# Side-chain swaps in a nanobody against a HicB family protein

The target is a HicB family protein from Candidatus Atribacteria bacterium HGW-Atribacteria-1, possibly a single domain: MKKEMIYIILTYMINKEDKMFFAHCPELDIASQGETVEEANNNLKDAVILYLDTIEELGTREEIFKKRNIKIYHYKPKPTSRKINMPKSYNNFPFITQQAMSIT

The starting binder is a 118-residue nanobody: QVQLQESGGGLVQAGGSLRLSCAASGSTSNIFATGWYRQAPGKEREFVAAILLSGTTMYADSVKGRFTISRDNAKNTVYLQMNSLKPEDTAVYYCAVYFRGPGRYRYWGQGTQVTVSS

Modelled complex:
Amino acid sequence: MKKEMIYIILTYMINKEDKMFFAHCPELDIASQGETVEEANNNLKDAVILYLDTIEELGTREEIFKKRNIKIYHYKPKPTSRKINMPKSYNNFPFITQQAMSIT
Amino acid sequence: QVQLQESGGGLVQAGGSLRLSCAASGSTSNIFATGWYRQAPGKEREFVAAILLSGTTMYADSVKGRFTISRDNAKNTVYLQMNSLKPEDTAVYYCAVYFRGPGRYRYWGQGTQVTVSS
């Protein structure tokens, strides 16, 4: 099998509730938490990587991507929402970032 | 070397509950995540749920709201609480651990049978 550069765009949404931060990847419906924004984000990234590795190994990746309407790119896409969803205040807005992830 | 021992499988009526256990022993210090997988006869093995060292949990869509994964660190044991069981949940359930390190490693248990009768 040749090495192909395949990418997807994932969204990382972080909300604050009391003194905890909750991170969510809506495309994969994976959630995590942490005591800081960085911790919640890193915990979510770890879970996303494990999940993607798992569905690749099990051979269910294409079925899941179709079901969840996840677009596959054959070039490195440029995430589009960084500017639109940046909060002005840490306490009142979700942090929303997008990342292009290689899945080969 | 790590050893995994699954338990808690069996026969249960539809709508019932079971709790599976995965006890890890031996070289457990680098375990990054523990997951449950299942395989029905004639089907490919599928992901059910996982819990990471951070406490983050993940579930397959087919089991969300019905299954809960948890960990008891004192016992090096991960549990899968299965509620509202359906006949389609019938499968051999496998515990697997993921080790931290370069690349990824997955180590499988021997499996425990879950049978849900109508």

The site combines a helical stretch of the target, Asn43 to Leu58, with a strand, Asp29 to Ser32. Binder Leu52, Met58 and Tyr98 meet target Leu50, while binder Lys64, Arg104 and Arg106 pair with target Asp29, Asp53 and Glu57, respectively. Numbering is sequential along each chain, not by an antibody scheme.

All structures and effects on binding are computed rather than measured, and may be mistaken. Each design alters the binder and is compared with the parent, the best design up to that point.

## The CDR1 and CDR2 rim

Design 1 combines p.Phe32Tyr and p.Ser54Pro, and ranks lower. In the parent, binder Phe32 rests against target Asp46 and binder Ser54 against target Asn43. With an added hydroxyl and a stiffened loop, the variant cannot be placed reliably, and neither swap can be singled out.

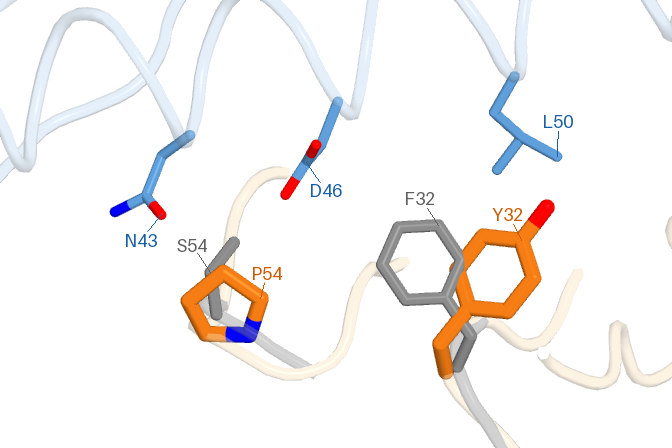
The p.Phe32Tyr and p.Ser54Pro variant is laid onto the parent's pose near target Asn43, Asp46 and Leu50, with old side chains gray, new ones orange and target residues blue. Throughout, dashed lines are the polar contacts of just the one model drawn; only those that persist from model to model count as bonds in the text.

With p.Thr56Ser, computed binding is about unchanged. Removing the methyl group ends steady contact with target Ser32, and the pose shifts. Binder Tyr37 moves from target Thr54 to Glu57, and binder Ala50 reaches target Leu50, so gains may offset losses. The parent stays.

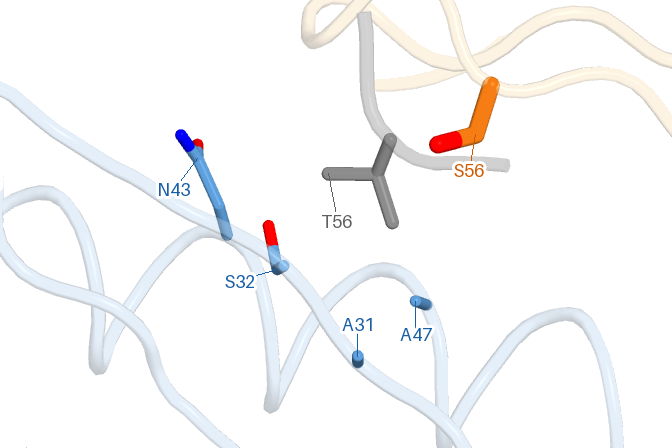
The p.Thr56Ser swap is shown with target Ala31, Ser32, Asn43 and Ala47.

Pairing p.Thr56Ile with p.Arg104Asn is expected to reduce affinity. The first swap puts a larger, nonpolar group beside target Ser32, and the second removes the charge that pairs with target Asp53. Either could matter, and the modelled complex is too uncertain to separate them.

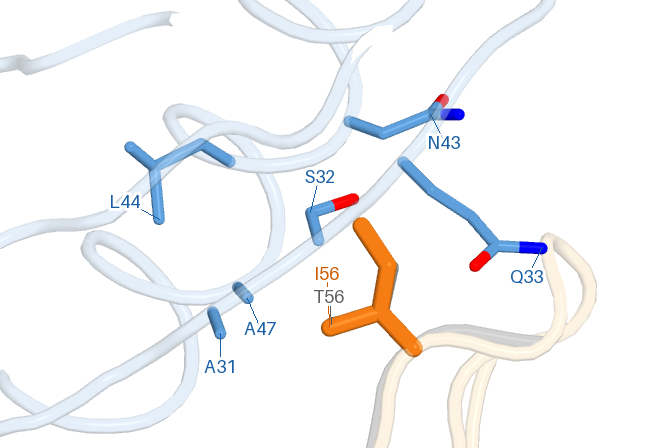
The p.Thr56Ile swap is laid onto the parent's pose, near target Ser32, Asn43 and Ala47.

## CDR3 and the target helix

The single swap p.Arg104Ser is expected to give a weaker binder. Serine is short and neutral, so it cannot reproduce the salt bridge to target Asp53. No dependable pose emerges, suggesting that this parent relies on the arginine.

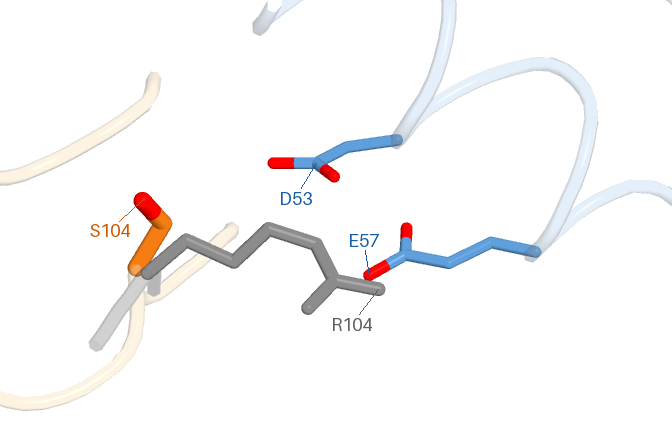
The p.Arg104Ser variant is laid onto the parent's pose beside target Asp53 and Glu57.

Computed binding goes down with p.Arg104Lys, and the placement is again uncertain. Positive charge alone is apparently insufficient in this parent. Arginine's longer reach and flat, multi-donor tip may suit target Asp53 better than lysine's amine.

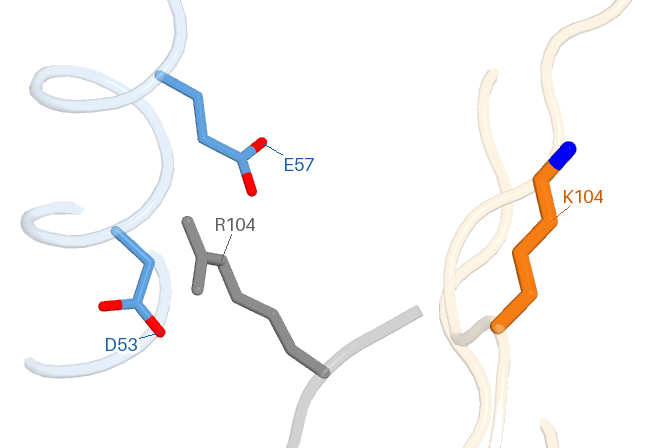
The p.Arg104Lys variant is laid onto the parent's pose beside target Asp53 and Glu57.

Design 6, p.Tyr98Trp, ranks level with the parent. The indole keeps tyrosine's contact with target Leu50 and adds a hydrogen bond to target Asp53. However, binder Arg104 loses its salt bridge to that aspartate and binder Arg106 its hydrogen bond to target Thr54, plausibly cancelling the gain.

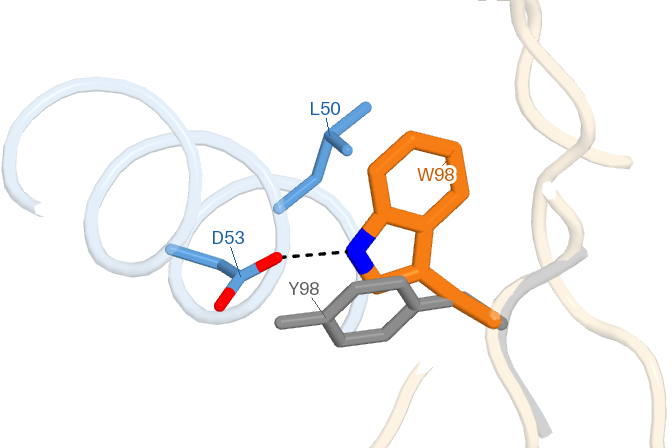
The p.Tyr98Trp swap is shown with target Leu50 and Asp53, the old binder laid onto the new pose.

Together, p.Ser54Pro and p.Tyr98His leave expected affinity much the same. The proline keeps contact with target Asn43 and also reaches Gln33, while the histidine still lies against target Leu50. Binder Arg106 loses its hydrogen bond to target Thr54. Proline is tolerated here, which casts some suspicion on p.Phe32Tyr in design 1. The starting sequence remains the parent.

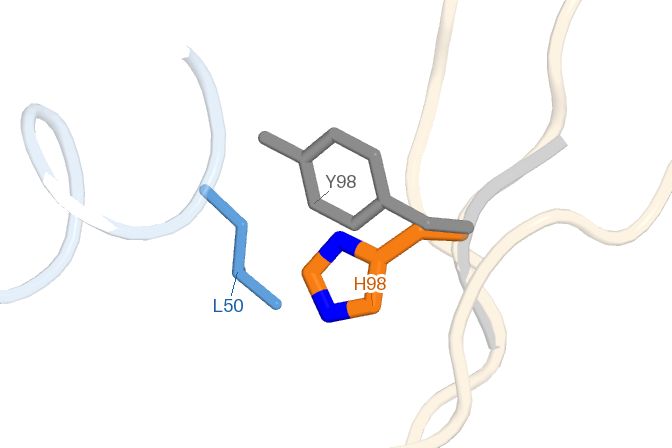
The p.Tyr98His swap is shown with target Leu50, the old binder laid onto the new pose.

## CDR2 and neighbouring loop positions

The p.Ser54Tyr design ranks lower. A large ring replaces the serine beside target Asn43, and the binder's position becomes unclear. Since serine and proline can both be accommodated, bulk is a likely problem.

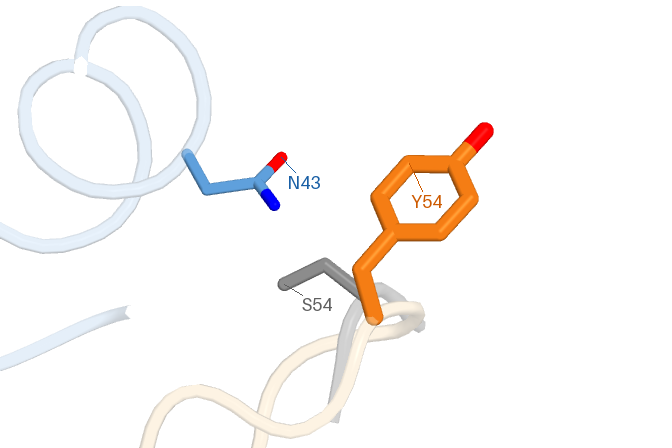
The p.Ser54Tyr swap is shown with target Asn43.

With p.Met58Ile, computed binding goes up sharply. Methionine touches target Ile30, Ala47 and Leu50, whereas isoleucine keeps Ile30 and Ala47 and exchanges Leu50 for Tyr51. Binder Lys64 also gains a hydrogen bond to the backbone of target Asp29. A compact, branched side chain probably fits this hydrophobic patch between strand and helix better than flexible methionine. This design becomes the parent.

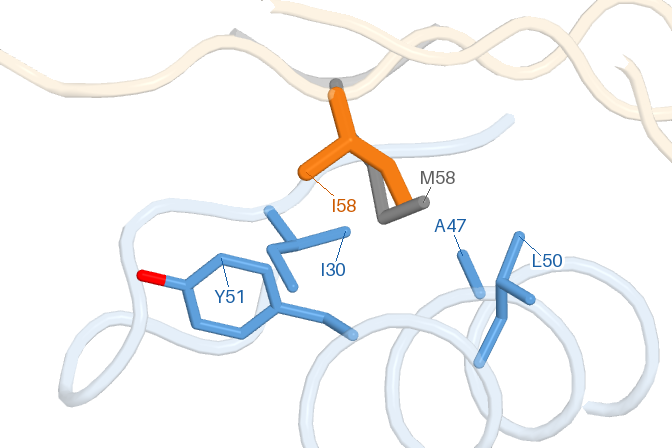
The p.Met58Ile swap is shown with target Ile30, Ala47, Leu50 and Tyr51.

Combining p.Thr56Leu and p.Arg106Tyr is expected to reduce affinity greatly. The parent's Thr56 touches target Ser32, and its Arg106 lies along target Glu57 and forms a salt bridge with it. The variant has no trustworthy pose. Crowding by leucine and loss of the charge pair are both plausible causes.

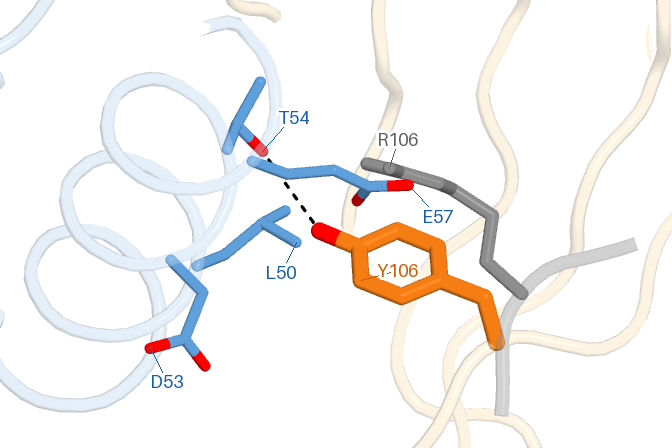
The p.Arg106Tyr swap is shown with target Leu50, Asp53, Thr54 and Glu57.

The p.Leu53Lys swap is expected to enhance affinity, and is carried forward. Neither side chain touches the target steadily, and binder Arg45 loses contact with target Leu58, so the contacts do not explain the gain. Added positive charge near an acidic site is one possibility.

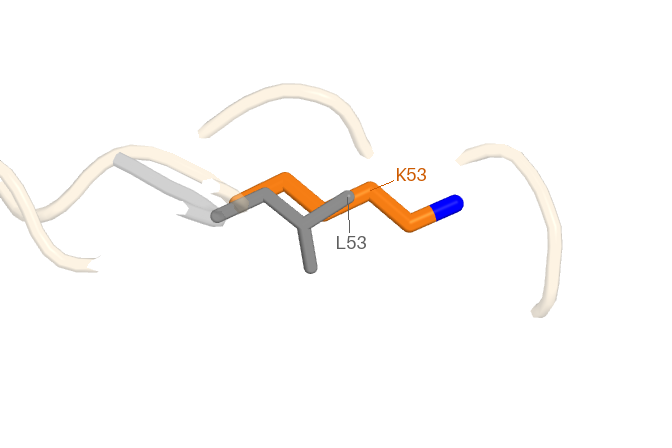
The p.Leu53Lys swap is shown, with no target residue close enough to draw.

Design 12, p.Leu52Phe, is expected to be a much weaker binder. Phenylalanine meets the same target residues as leucine: Asp46, Ala47 and Leu50. Binder Tyr37 gains a hydrogen bond to target Thr54 and binder Asp61 a salt bridge to target Lys67, but binder Lys64 loses its bond to the backbone of target Asp29. The rigid ring may seat poorly against the helix.

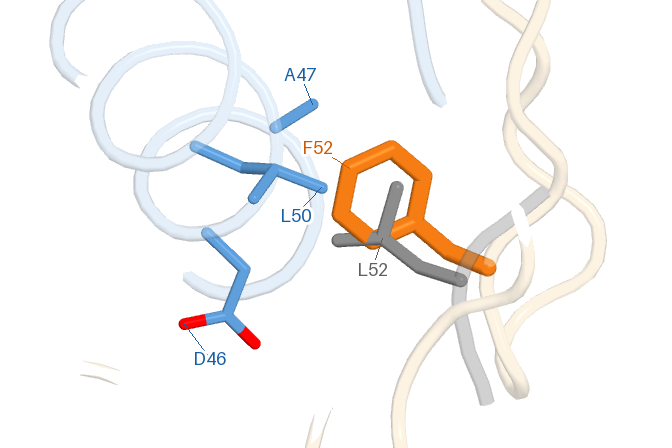
The p.Leu52Phe swap is shown with target Asp46, Ala47 and Leu50.

The pair p.Thr57Ile and p.Gly103Val ranks higher and forms the next parent. Binder position 57 only grazes target Ala31 before and after, and position 103 has no lasting contact. Elsewhere, binder Ala33 meets target Leu50, binder Arg45 regains target Leu58, and binder Tyr98 hydrogen-bonds to target Asp53. The branched residues may steady their loops, although their contributions cannot be separated.

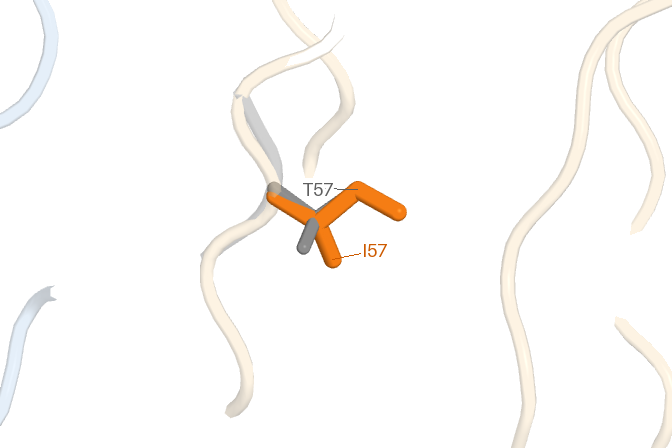
The p.Thr57Ile swap is shown, with no target residue near enough to include.

## Around target Leu50

Computed binding goes down steeply with p.Ala33Leu. The parent's alanine already touches target Leu50, and the leucine variant yields no reliable arrangement. There is probably little room for a larger side chain.

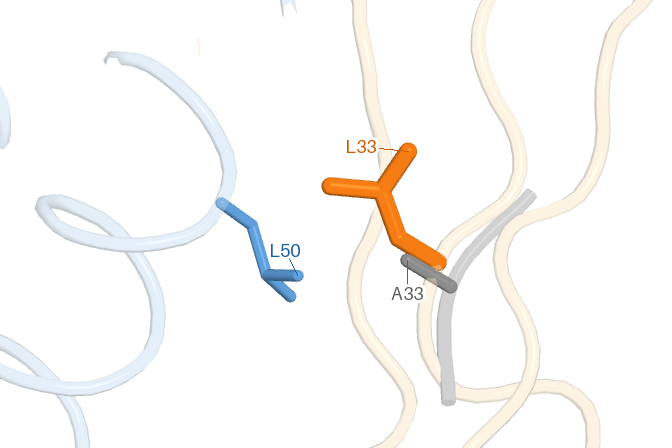
The p.Ala33Leu swap is shown with target Leu50.

A design carrying p.Ala33Val and p.Thr56Ser ranks far lower. Valine keeps contact with target Leu50, and serine stays against target Ser32 and adds a hydrogen bond to it. However, hydrogen bonds from binder Tyr98 to target Asp53 and from binder Arg106 to target Thr54 disappear. Because p.Thr56Ser alone is neutral in the starting background, extra bulk at binder position 33 is the likelier cause.

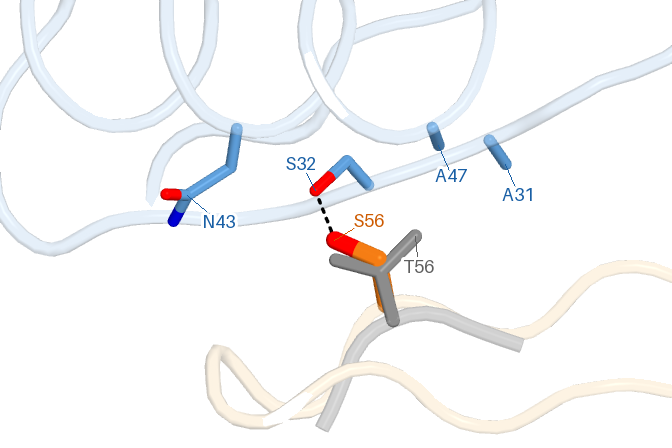
The p.Thr56Ser swap is shown with target Ala31, Ser32, Asn43 and Ala47.

Design 16 joins p.Ala50Trp with p.Arg104Ser and is expected to be a stronger binder, so both swaps are kept. Where alanine merely brushes target Leu50, tryptophan lies against it and hydrogen-bonds to target Thr54, while binder Ala33 loses its contact. Ser104 gives up the salt bridge to target Asp53, but binder Arg106 takes it over, and binder Tyr37 gains a hydrogen bond to target Glu57. This rearrangement may explain why a swap that ranks lower in design 4 is tolerated here. Tryptophan plausibly drives the gain, but is never tried alone.

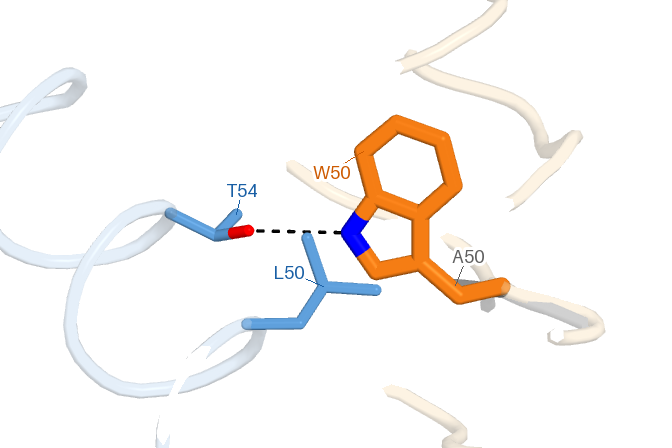
The p.Ala50Trp swap is shown with target Leu50 and Thr54.

With p.Tyr98Thr, expected affinity hardly moves, and the parent is retained. Threonine keeps only marginal contact with target Leu50, and binder Arg106 loses its salt bridge to target Asp53. Binder Phe32 now reaches target Leu50, perhaps compensating for the missing ring.

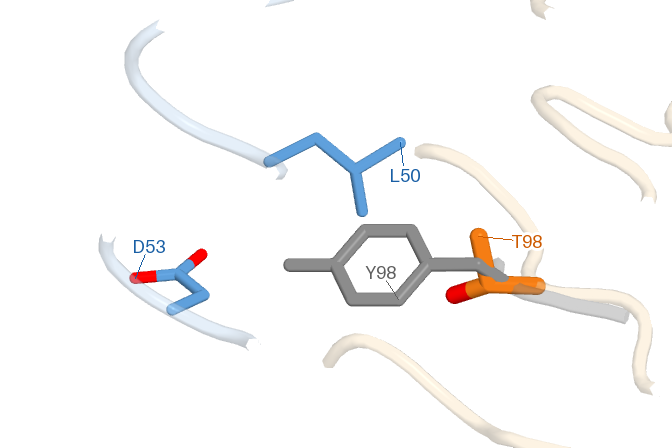
The p.Tyr98Thr swap is shown with target Leu50 and Asp53.

## The interface as a whole

The best design is design 16, carrying p.Ala50Trp, p.Leu53Lys, p.Thr57Ile, p.Met58Ile, p.Gly103Val and p.Arg104Ser. It ranks far higher than the start, and its interface is predicted with confidence.

Its sequence is: QVQLQESGGGLVQAGGSLRLSCAASGSTSNIFATGWYRQAPGKEREFVAWILKSGTIIYADSVKGRFTISRDNAKNTVYLQMNSLKPEDTAVYYCAVYFRGPVSYRYWGQGTQVTVSS

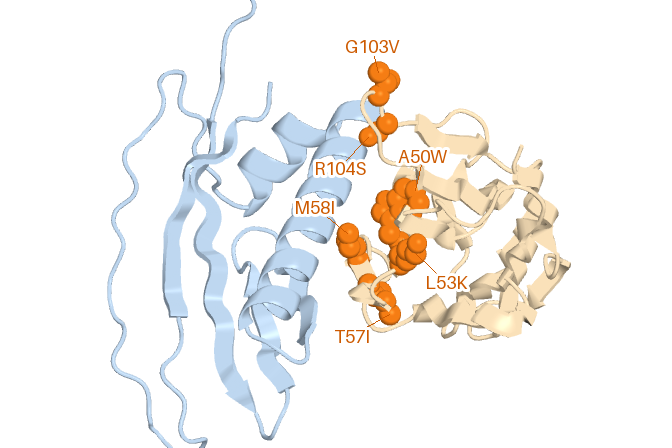
The final complex shows the target in pale blue and the binder in pale orange, with side chains that differ from the start as orange spheres.

The predictions favor a closely fitted hydrophobic core. Binder Ile58 covers target Ile30, Ala47 and Tyr51, and gives the clearest gain from a single swap. Binder Leu52 and Trp50 meet target Leu50, with the indole also bonding to target Thr54. Framework residues Tyr37, Phe47 and Trp108 extend this cover along the target helix.

Around the core, the predictions favor basic side chains facing the target's acids: binder Lys64 at Asp29, Arg100 at Asp46, and Arg106 at Asp53 and Glu57. Binder Asp61 pairs with target Arg68. Binder Arg104 appears dispensable in the Trp50 design, where Arg106 serves target Asp53 instead.

Binder position 98 tolerates varied side chains, whereas the predictions favor alanine at 33, leucine over phenylalanine at 52, and a compact residue at 54. Larger side chains at 56 and loss of Arg106 also warrant caution, although these appear only in paired swaps.